Tuning a minibinder against an SRPBCC family protein

The target, an SRPBCC family protein from Actinomycetota: MSNAVHDSILVAAALEEVFDVVTDLERYPEWQDEIKAVEVLETDEGQRPLRAWFRIDARLFQTTYTLAYEYHDDDGERVMSWDLVEGDKVSELDGSYRLAERDPGSTEVTYELTVTPRVKLPGLVRRQAARRIVDGALKGVKQRAEAS

The starting binder, 75 residues long: SISEELLEEEIADIAFEELRDFYIKQGGSPEEFIDIFYNDDDDDDDEEILKKLSEEIREELDEVVDIIFELFFAF

Predicted starting complex, target first:
Amino acid sequence: MSNAVHDSILVAAALEEVFDVVTDLERYPEWQDEIKAVEVLETDEGQRPLRAWFRIDARLFQTTYTLAYEYHDDDGERVMSWDLVEGDKVSELDGSYRLAERDPGSTEVTYELTVTPRVKLPGLVRRQAARRIVDGALKGVKQRAEAS
Amino acid sequence: SISEELLEEEIADIAFEELRDFYIKQGGSPEEFIDIFYNDDDDDDDEEILKKLSEEIREELDEVVDIIFELFFAF
């Protein structure tokens, strides 16, 4: 039923510092190797991205997609979520970062992702590939936020 | 493009056939293969599924996942 995969990591940084990392979409090419270009198309009054276009340069191919973002405060936890507006190789690319303070200067980051390529794949293989995206993104957020 | 998608699909099909053939050689059935690998259920069960697979099958699966990741999951 659900194609979503998720995982969590503990980041030794304050919640607001981690939030700044995950919302600074234009800097993503600096720490997510596959993302080569980002264009923020629309922002809210606080300059948080609401819609952004991405270009990915994979080993053999290039692809693009556009995501729409929403922001929520859920019981003291900050959530940035997105859904796919359009993409040439995927039919779903939805997810969220959930940030929860665990101690002063320590934030738990939960990443949830649903990714469905337009090509039909065995479900277990699709989910294992998606898990690699999730694990890589969480490690990237940790490294970026802790290196301040 | 259509020609990129056809090549990607051919590579993926070969990898899936190799995985299926390997599973069957290890004593699995074609019906079990479909139930395990083409199951679209929640990923919460995947860790348990993976632990039930032999080390040899998990290694073959990892090789297939590597190929699929590079073709379709660069985001």

The site centred on a target helix spanning Gly123 to Ile133, with greasy side chains beside Arg126, Arg127 and Arg132. Nearby target loops supplied Arg59, Phe61, Lys89 and Val119. All structures and outcomes here are model predictions, untested by experiment. Every swap was made in the binder, and each candidate was compared with the current lead, initially the starting design.

The first candidate changed phenylalanine 16 to isoleucine, phenylalanine 37 to isoleucine and aspartate 66 to proline, and ranked far worse. Ile16 lost the target's Leu121, while Ile37 kept its backbone hydrogen bonds but traded packing against Leu124 for Pro122. Pro66 gave up a salt bridge to target Arg132 and probably strained the binder's fourth helix.

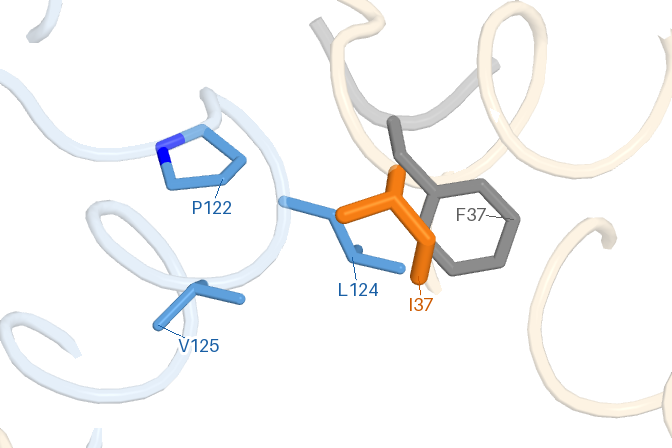
Phenylalanine 37 to isoleucine near Pro122, Leu124 and Val125, with the old side chain gray, the new orange and target residues blue. The close-ups each come from a single predicted structure, whose polar contacts are dashed; some don't hold up in repeat predictions, and the text doesn't count them.

Swapping isoleucine 36 to valine, phenylalanine 37 to arginine and leucine 50 to phenylalanine was expected to reduce affinity sharply. The binder could not be placed reliably. Arginine may have been a poor substitute for a ring that had rested against the target's greasy Leu124.

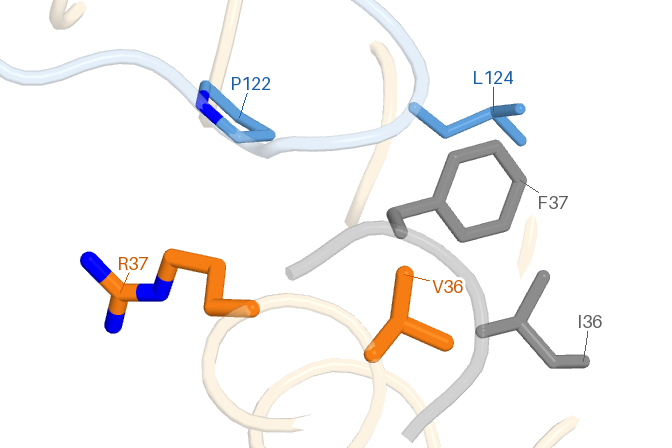
Phenylalanine 37 to arginine and isoleucine 36 to valine, overlaid on the earlier pose near target Pro122 and Leu124.

Glutamate 4 to proline, phenylalanine 37 to alanine and valine 64 to isoleucine together ranked far worse. Pro4 lost a faint contact with target Lys89, and Ile64 only grazed Val125. Ala37 let go of target Leu124 and the binder settled differently, suggesting that the ring had helped seat it.

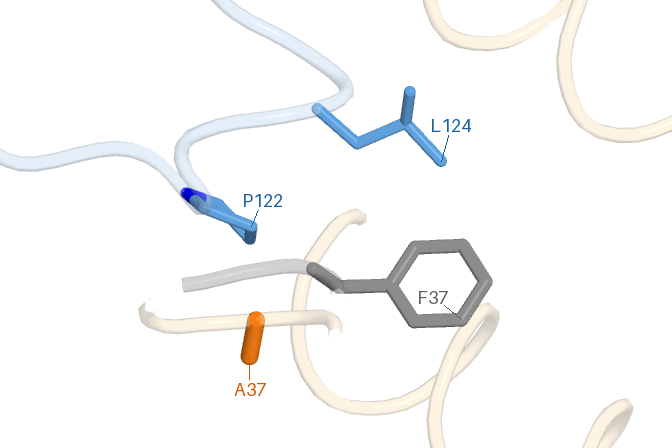
Phenylalanine 37 to alanine beside target Pro122 and Leu124.

Changing glutamate 5, phenylalanine 16 and phenylalanine 69 each to leucine was expected to enhance affinity. Where glutamate had found no lasting partner, Leu5 lay against target Arg118 and Val119, plausibly adding nonpolar contact. Leu16 kept only target Pro122, while Leu69 added Ala129 to its partners Arg132 and Ile133. The binder's Glu4 also gained a salt bridge to Lys89. All three swaps entered the current lead.

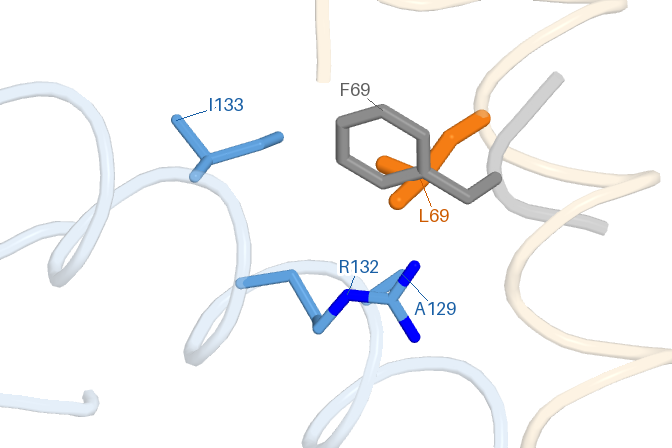
Phenylalanine 69 to leucine among target Ala129, Arg132 and Ile133.

With glutamate 8 to alanine, aspartate 43 to glutamate and isoleucine 68 to valine, the ranking was essentially unchanged, and the lead stayed. Ala8 still met target Phe61, Val68 still met Leu121, and Glu43 had no regular partner. The lost salt bridge from position 8 to target Lys89 seemed dispensable here.

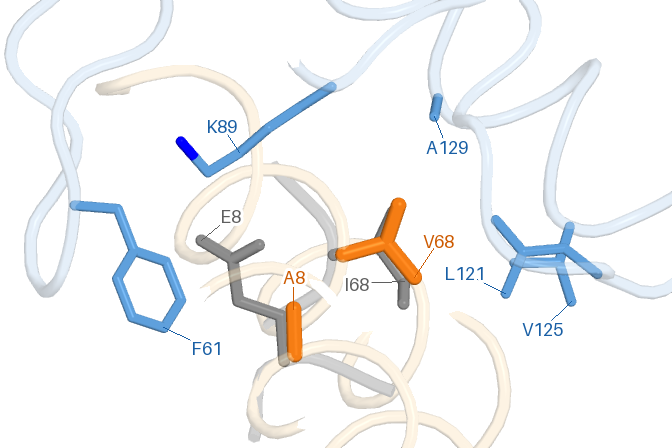
Isoleucine 68 to valine and glutamate 8 to alanine, with target Phe61, Lys89, Leu121 and Val125.

A candidate carrying leucine 61 to phenylalanine, glutamate 70 to lysine and leucine 71 to valine ranked far worse. The new ring reached beyond target Leu124 to Val125 and Gln128, and Val71 moved from target Leu60 to Phe61. Lys70 replaced a salt bridge to target Arg59 with a nearby like charge, a likely source of repulsion.

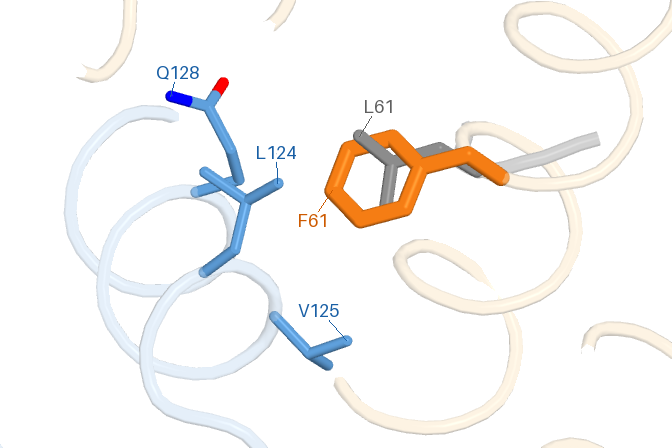
Leucine 61 to phenylalanine against target Leu124, Val125 and Gln128.

Glutamate 4 to glutamine, aspartate 40 to glutamate and glutamate 70 to isoleucine were together expected to reduce affinity greatly. Glu40 preserved the bonds to target Gly123 and Arg126. The neutral replacements looked costlier, since Gln4 dropped the salt bridge to target Lys89 and Ile70 the one to Arg59.

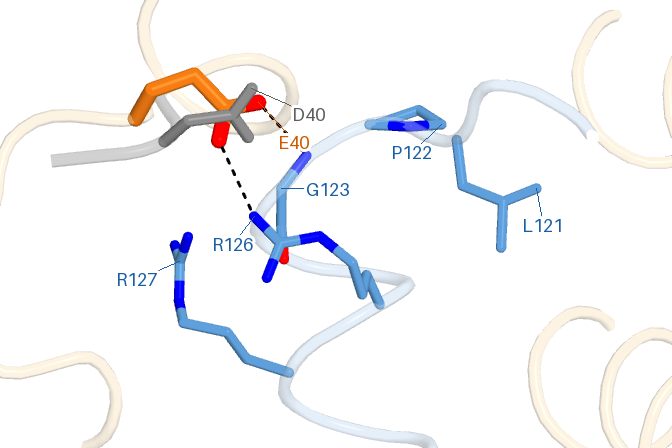
Aspartate 40 to glutamate near target Gly123 and Arg126.

Next, glutamate 4 to aspartate, phenylalanine 37 to alanine and aspartate 66 to asparagine ranked far worse. Asp4 kept its charge but was apparently too short to hold target Lys89. Ala37 retained its backbone bonds without packing against target Leu124, and Asn66 offered Arg132 only a neutral hydrogen bond.

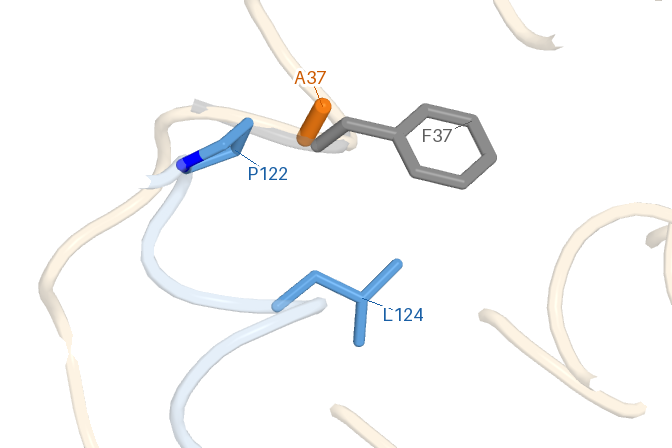
Phenylalanine 37 to alanine, with target Pro122 and Leu124.

For aspartate 40 to valine, valine 64 to isoleucine and valine 65 to threonine, a large reduction in affinity was expected. Val40 lay against target Leu124 and Arg127 but surrendered its bonds to Gly123 and Arg126. Ile64 made no consistent contact. Thr65 kept valine's partners, though its hydroxyl may have suited that spot beside target Ala129 poorly.

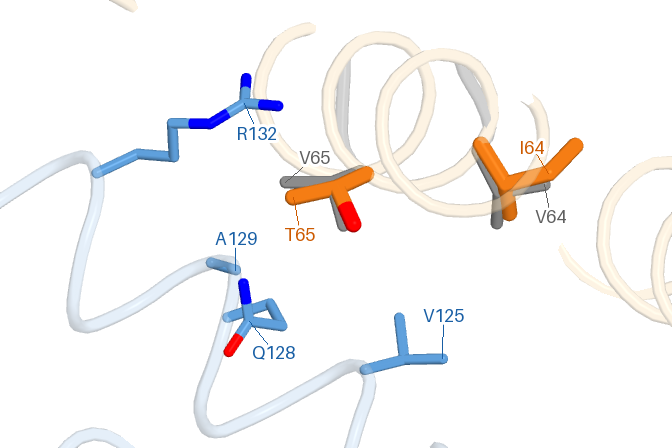
Valine 65 to threonine and valine 64 to isoleucine, near target Val125, Gln128, Ala129 and Arg132.

The combination of leucine 5 to isoleucine, leucine 16 to aspartate and aspartate 42 to glycine ranked worse. Ile5 lost target Arg118 and Val119, suggesting that shape mattered as well as greasiness. Charged Asp16 only brushed target Pro122, and Gly42 largely released Met1 and Ser2.

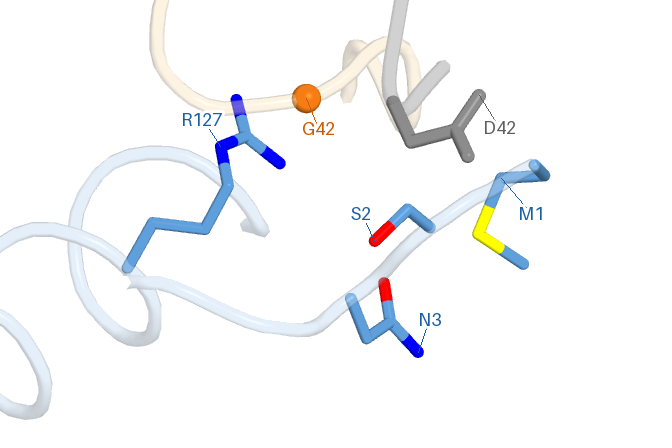
Aspartate 42 to glycine beside target Met1, Ser2 and Asn3.

Valine 65 to tryptophan, aspartate 66 to arginine and isoleucine 68 to serine ranked far worse, with no trustworthy binding arrangement. Tryptophan may have crowded the target helix, arginine could have repelled target Arg132, and serine offered little to greasy Leu121.

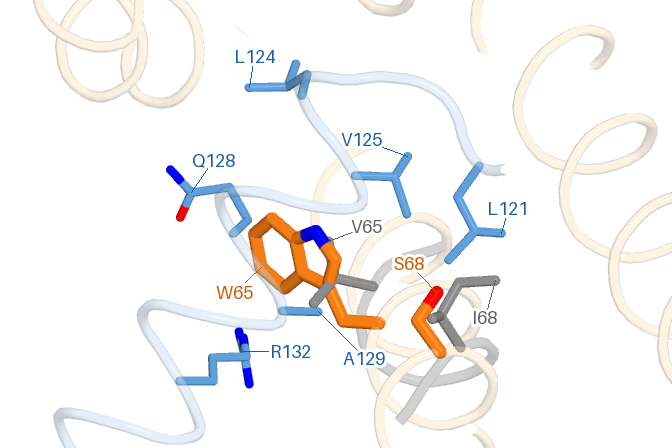
Valine 65 to tryptophan and isoleucine 68 to serine, with target Leu121, Ala129 and Arg132.

Aspartate 43 to glutamate, leucine 61 to phenylalanine and alanine 74 to glycine ranked better, and all joined the current lead. Glu43 remained unengaged, and Gly74 lightly skimmed target Glu34 and Ile56 to Ala58. The binder's Phe61 again spread across target Leu124, Val125 and Gln128. That broader cover may have helped, which would put the earlier Phe61 candidate's decline down to its swaps at 70 and 71.

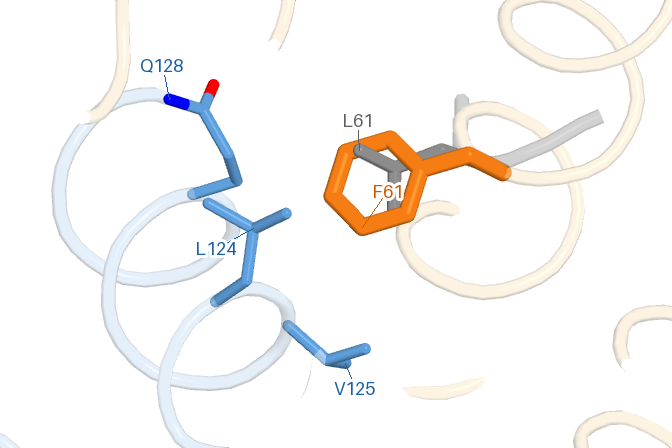
Leucine 61 to phenylalanine alongside target Leu124, Val125 and Gln128.

Asparagine 39 to alanine, aspartate 46 to tryptophan and valine 65 to asparagine were expected to reduce affinity considerably. Trp46 covered more surface, but the bonds from positions 39 and 46 to target Arg127 vanished. Polar Asn65 withdrew from target Ala129 and Arg132, probably weakening the helix-to-helix fit.

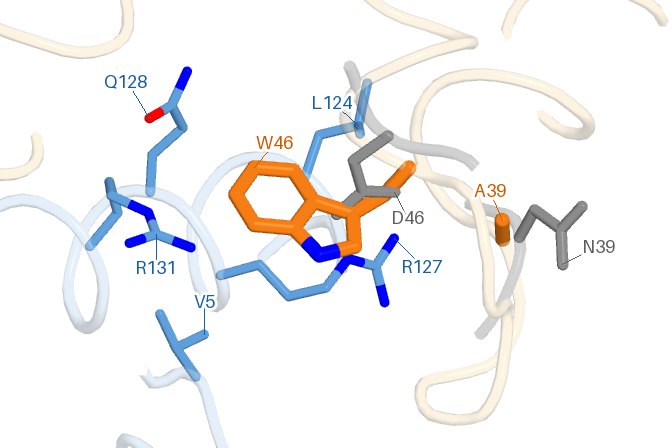
Aspartate 46 to tryptophan and asparagine 39 to alanine, near target Leu124, Arg127 and Gln128.

The candidate with aspartate 66 to serine, glutamate 70 to threonine and phenylalanine 73 to histidine ranked far worse. Ser66 and Thr70 stayed beside target Arg132 and Arg59, but without salt bridges. His73 left the nonpolar cluster of target Val90, Val115 and Ile133 for Glu34, perhaps because its ring was too polar.

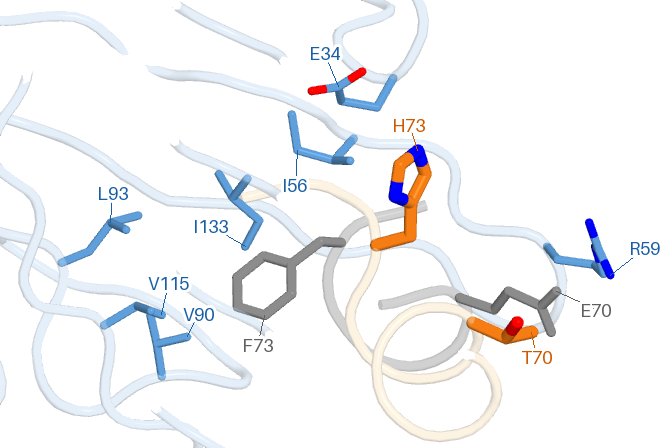
Phenylalanine 73 to histidine and glutamate 70 to threonine, with target Glu34, Arg59, Val90, Val115 and Ile133.

Swapping glutamate 8 to valine, glutamate 9 to tyrosine and leucine 50 to glutamine was expected to reduce affinity steeply. Val8 lost target Lys89, but so had Ala8 without evident cost, and Tyr9 still met Val119. Gln50 exchanged packing against target Leu124 for a hydrogen bond to Gln128. These contacts did not clearly explain so large a drop.

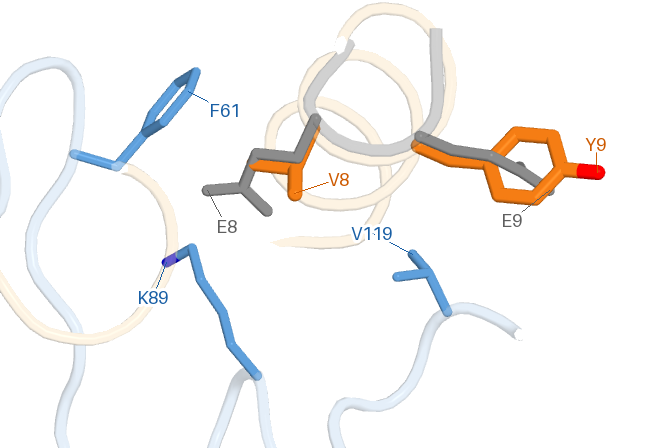
Glutamate 8 to valine and glutamate 9 to tyrosine, near target Phe61, Lys89 and Val119.

Glutamate 4 to tyrosine, tyrosine 38 to histidine and glutamate 70 to leucine ranked far worse. His38 still met target Pro122, and Tyr4 target Phe61. The salt bridges from positions 4 and 70 to target Lys89 and Arg59 disappeared, which was the likelier cause.

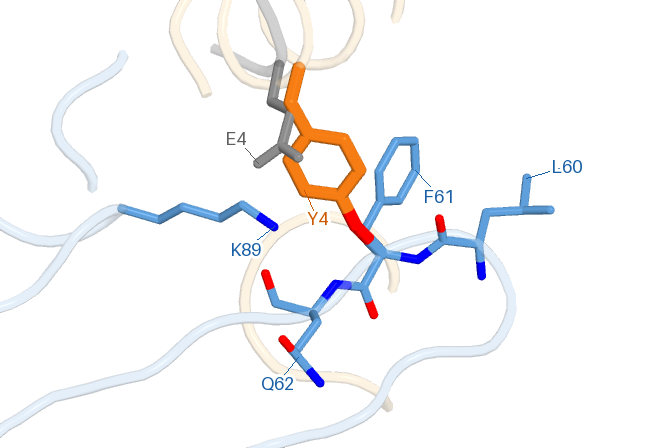
Glutamate 4 to tyrosine beside target Phe61 and Lys89.

The best design carried Leu5, Leu16, Glu43, Phe61, Leu69 and Gly74. It ranked far better than the start, with a confidently predicted interface.

Its sequence: SISELLLEEEIADIALEELRDFYIKQGGSPEEFIDIFYNDDDEDDDEEILKKLSEEIREEFDEVVDIILELFFGF

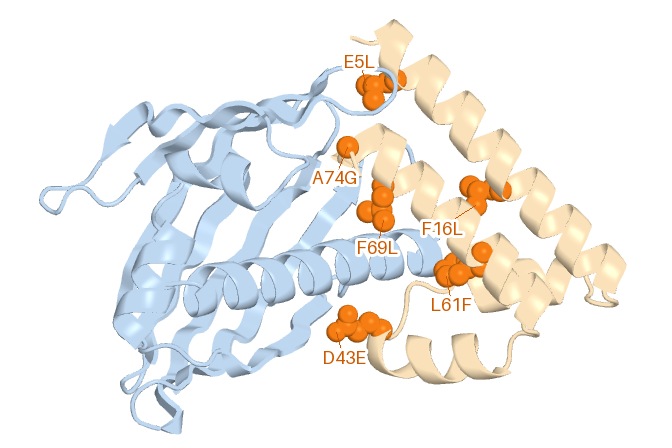
The final complex, target pale blue and binder pale orange, with side chains changed from the start as orange spheres.

Because the swaps came in groups, lessons about single positions remain inferences. The predictions favored nonpolar cover along the target helix: binder Phe37 and Phe61 against Leu124, compact Val65 and Leu69 beside Ala129, and Phe73 by Ile133, with Leu5 reaching the target's Arg118 loop. Around this core they favored acids facing the target's positive charges, namely Glu4 for Lys89, Asp40 for Arg126, Asp46 for Arg127, Asp66 for Arg132 and Glu70 for Arg59. They disfavored neutralizing or reversing those acids, shortening Glu4, removing the ring at 37, putting proline in the fourth helix, and placing polar or oversized side chains at 65.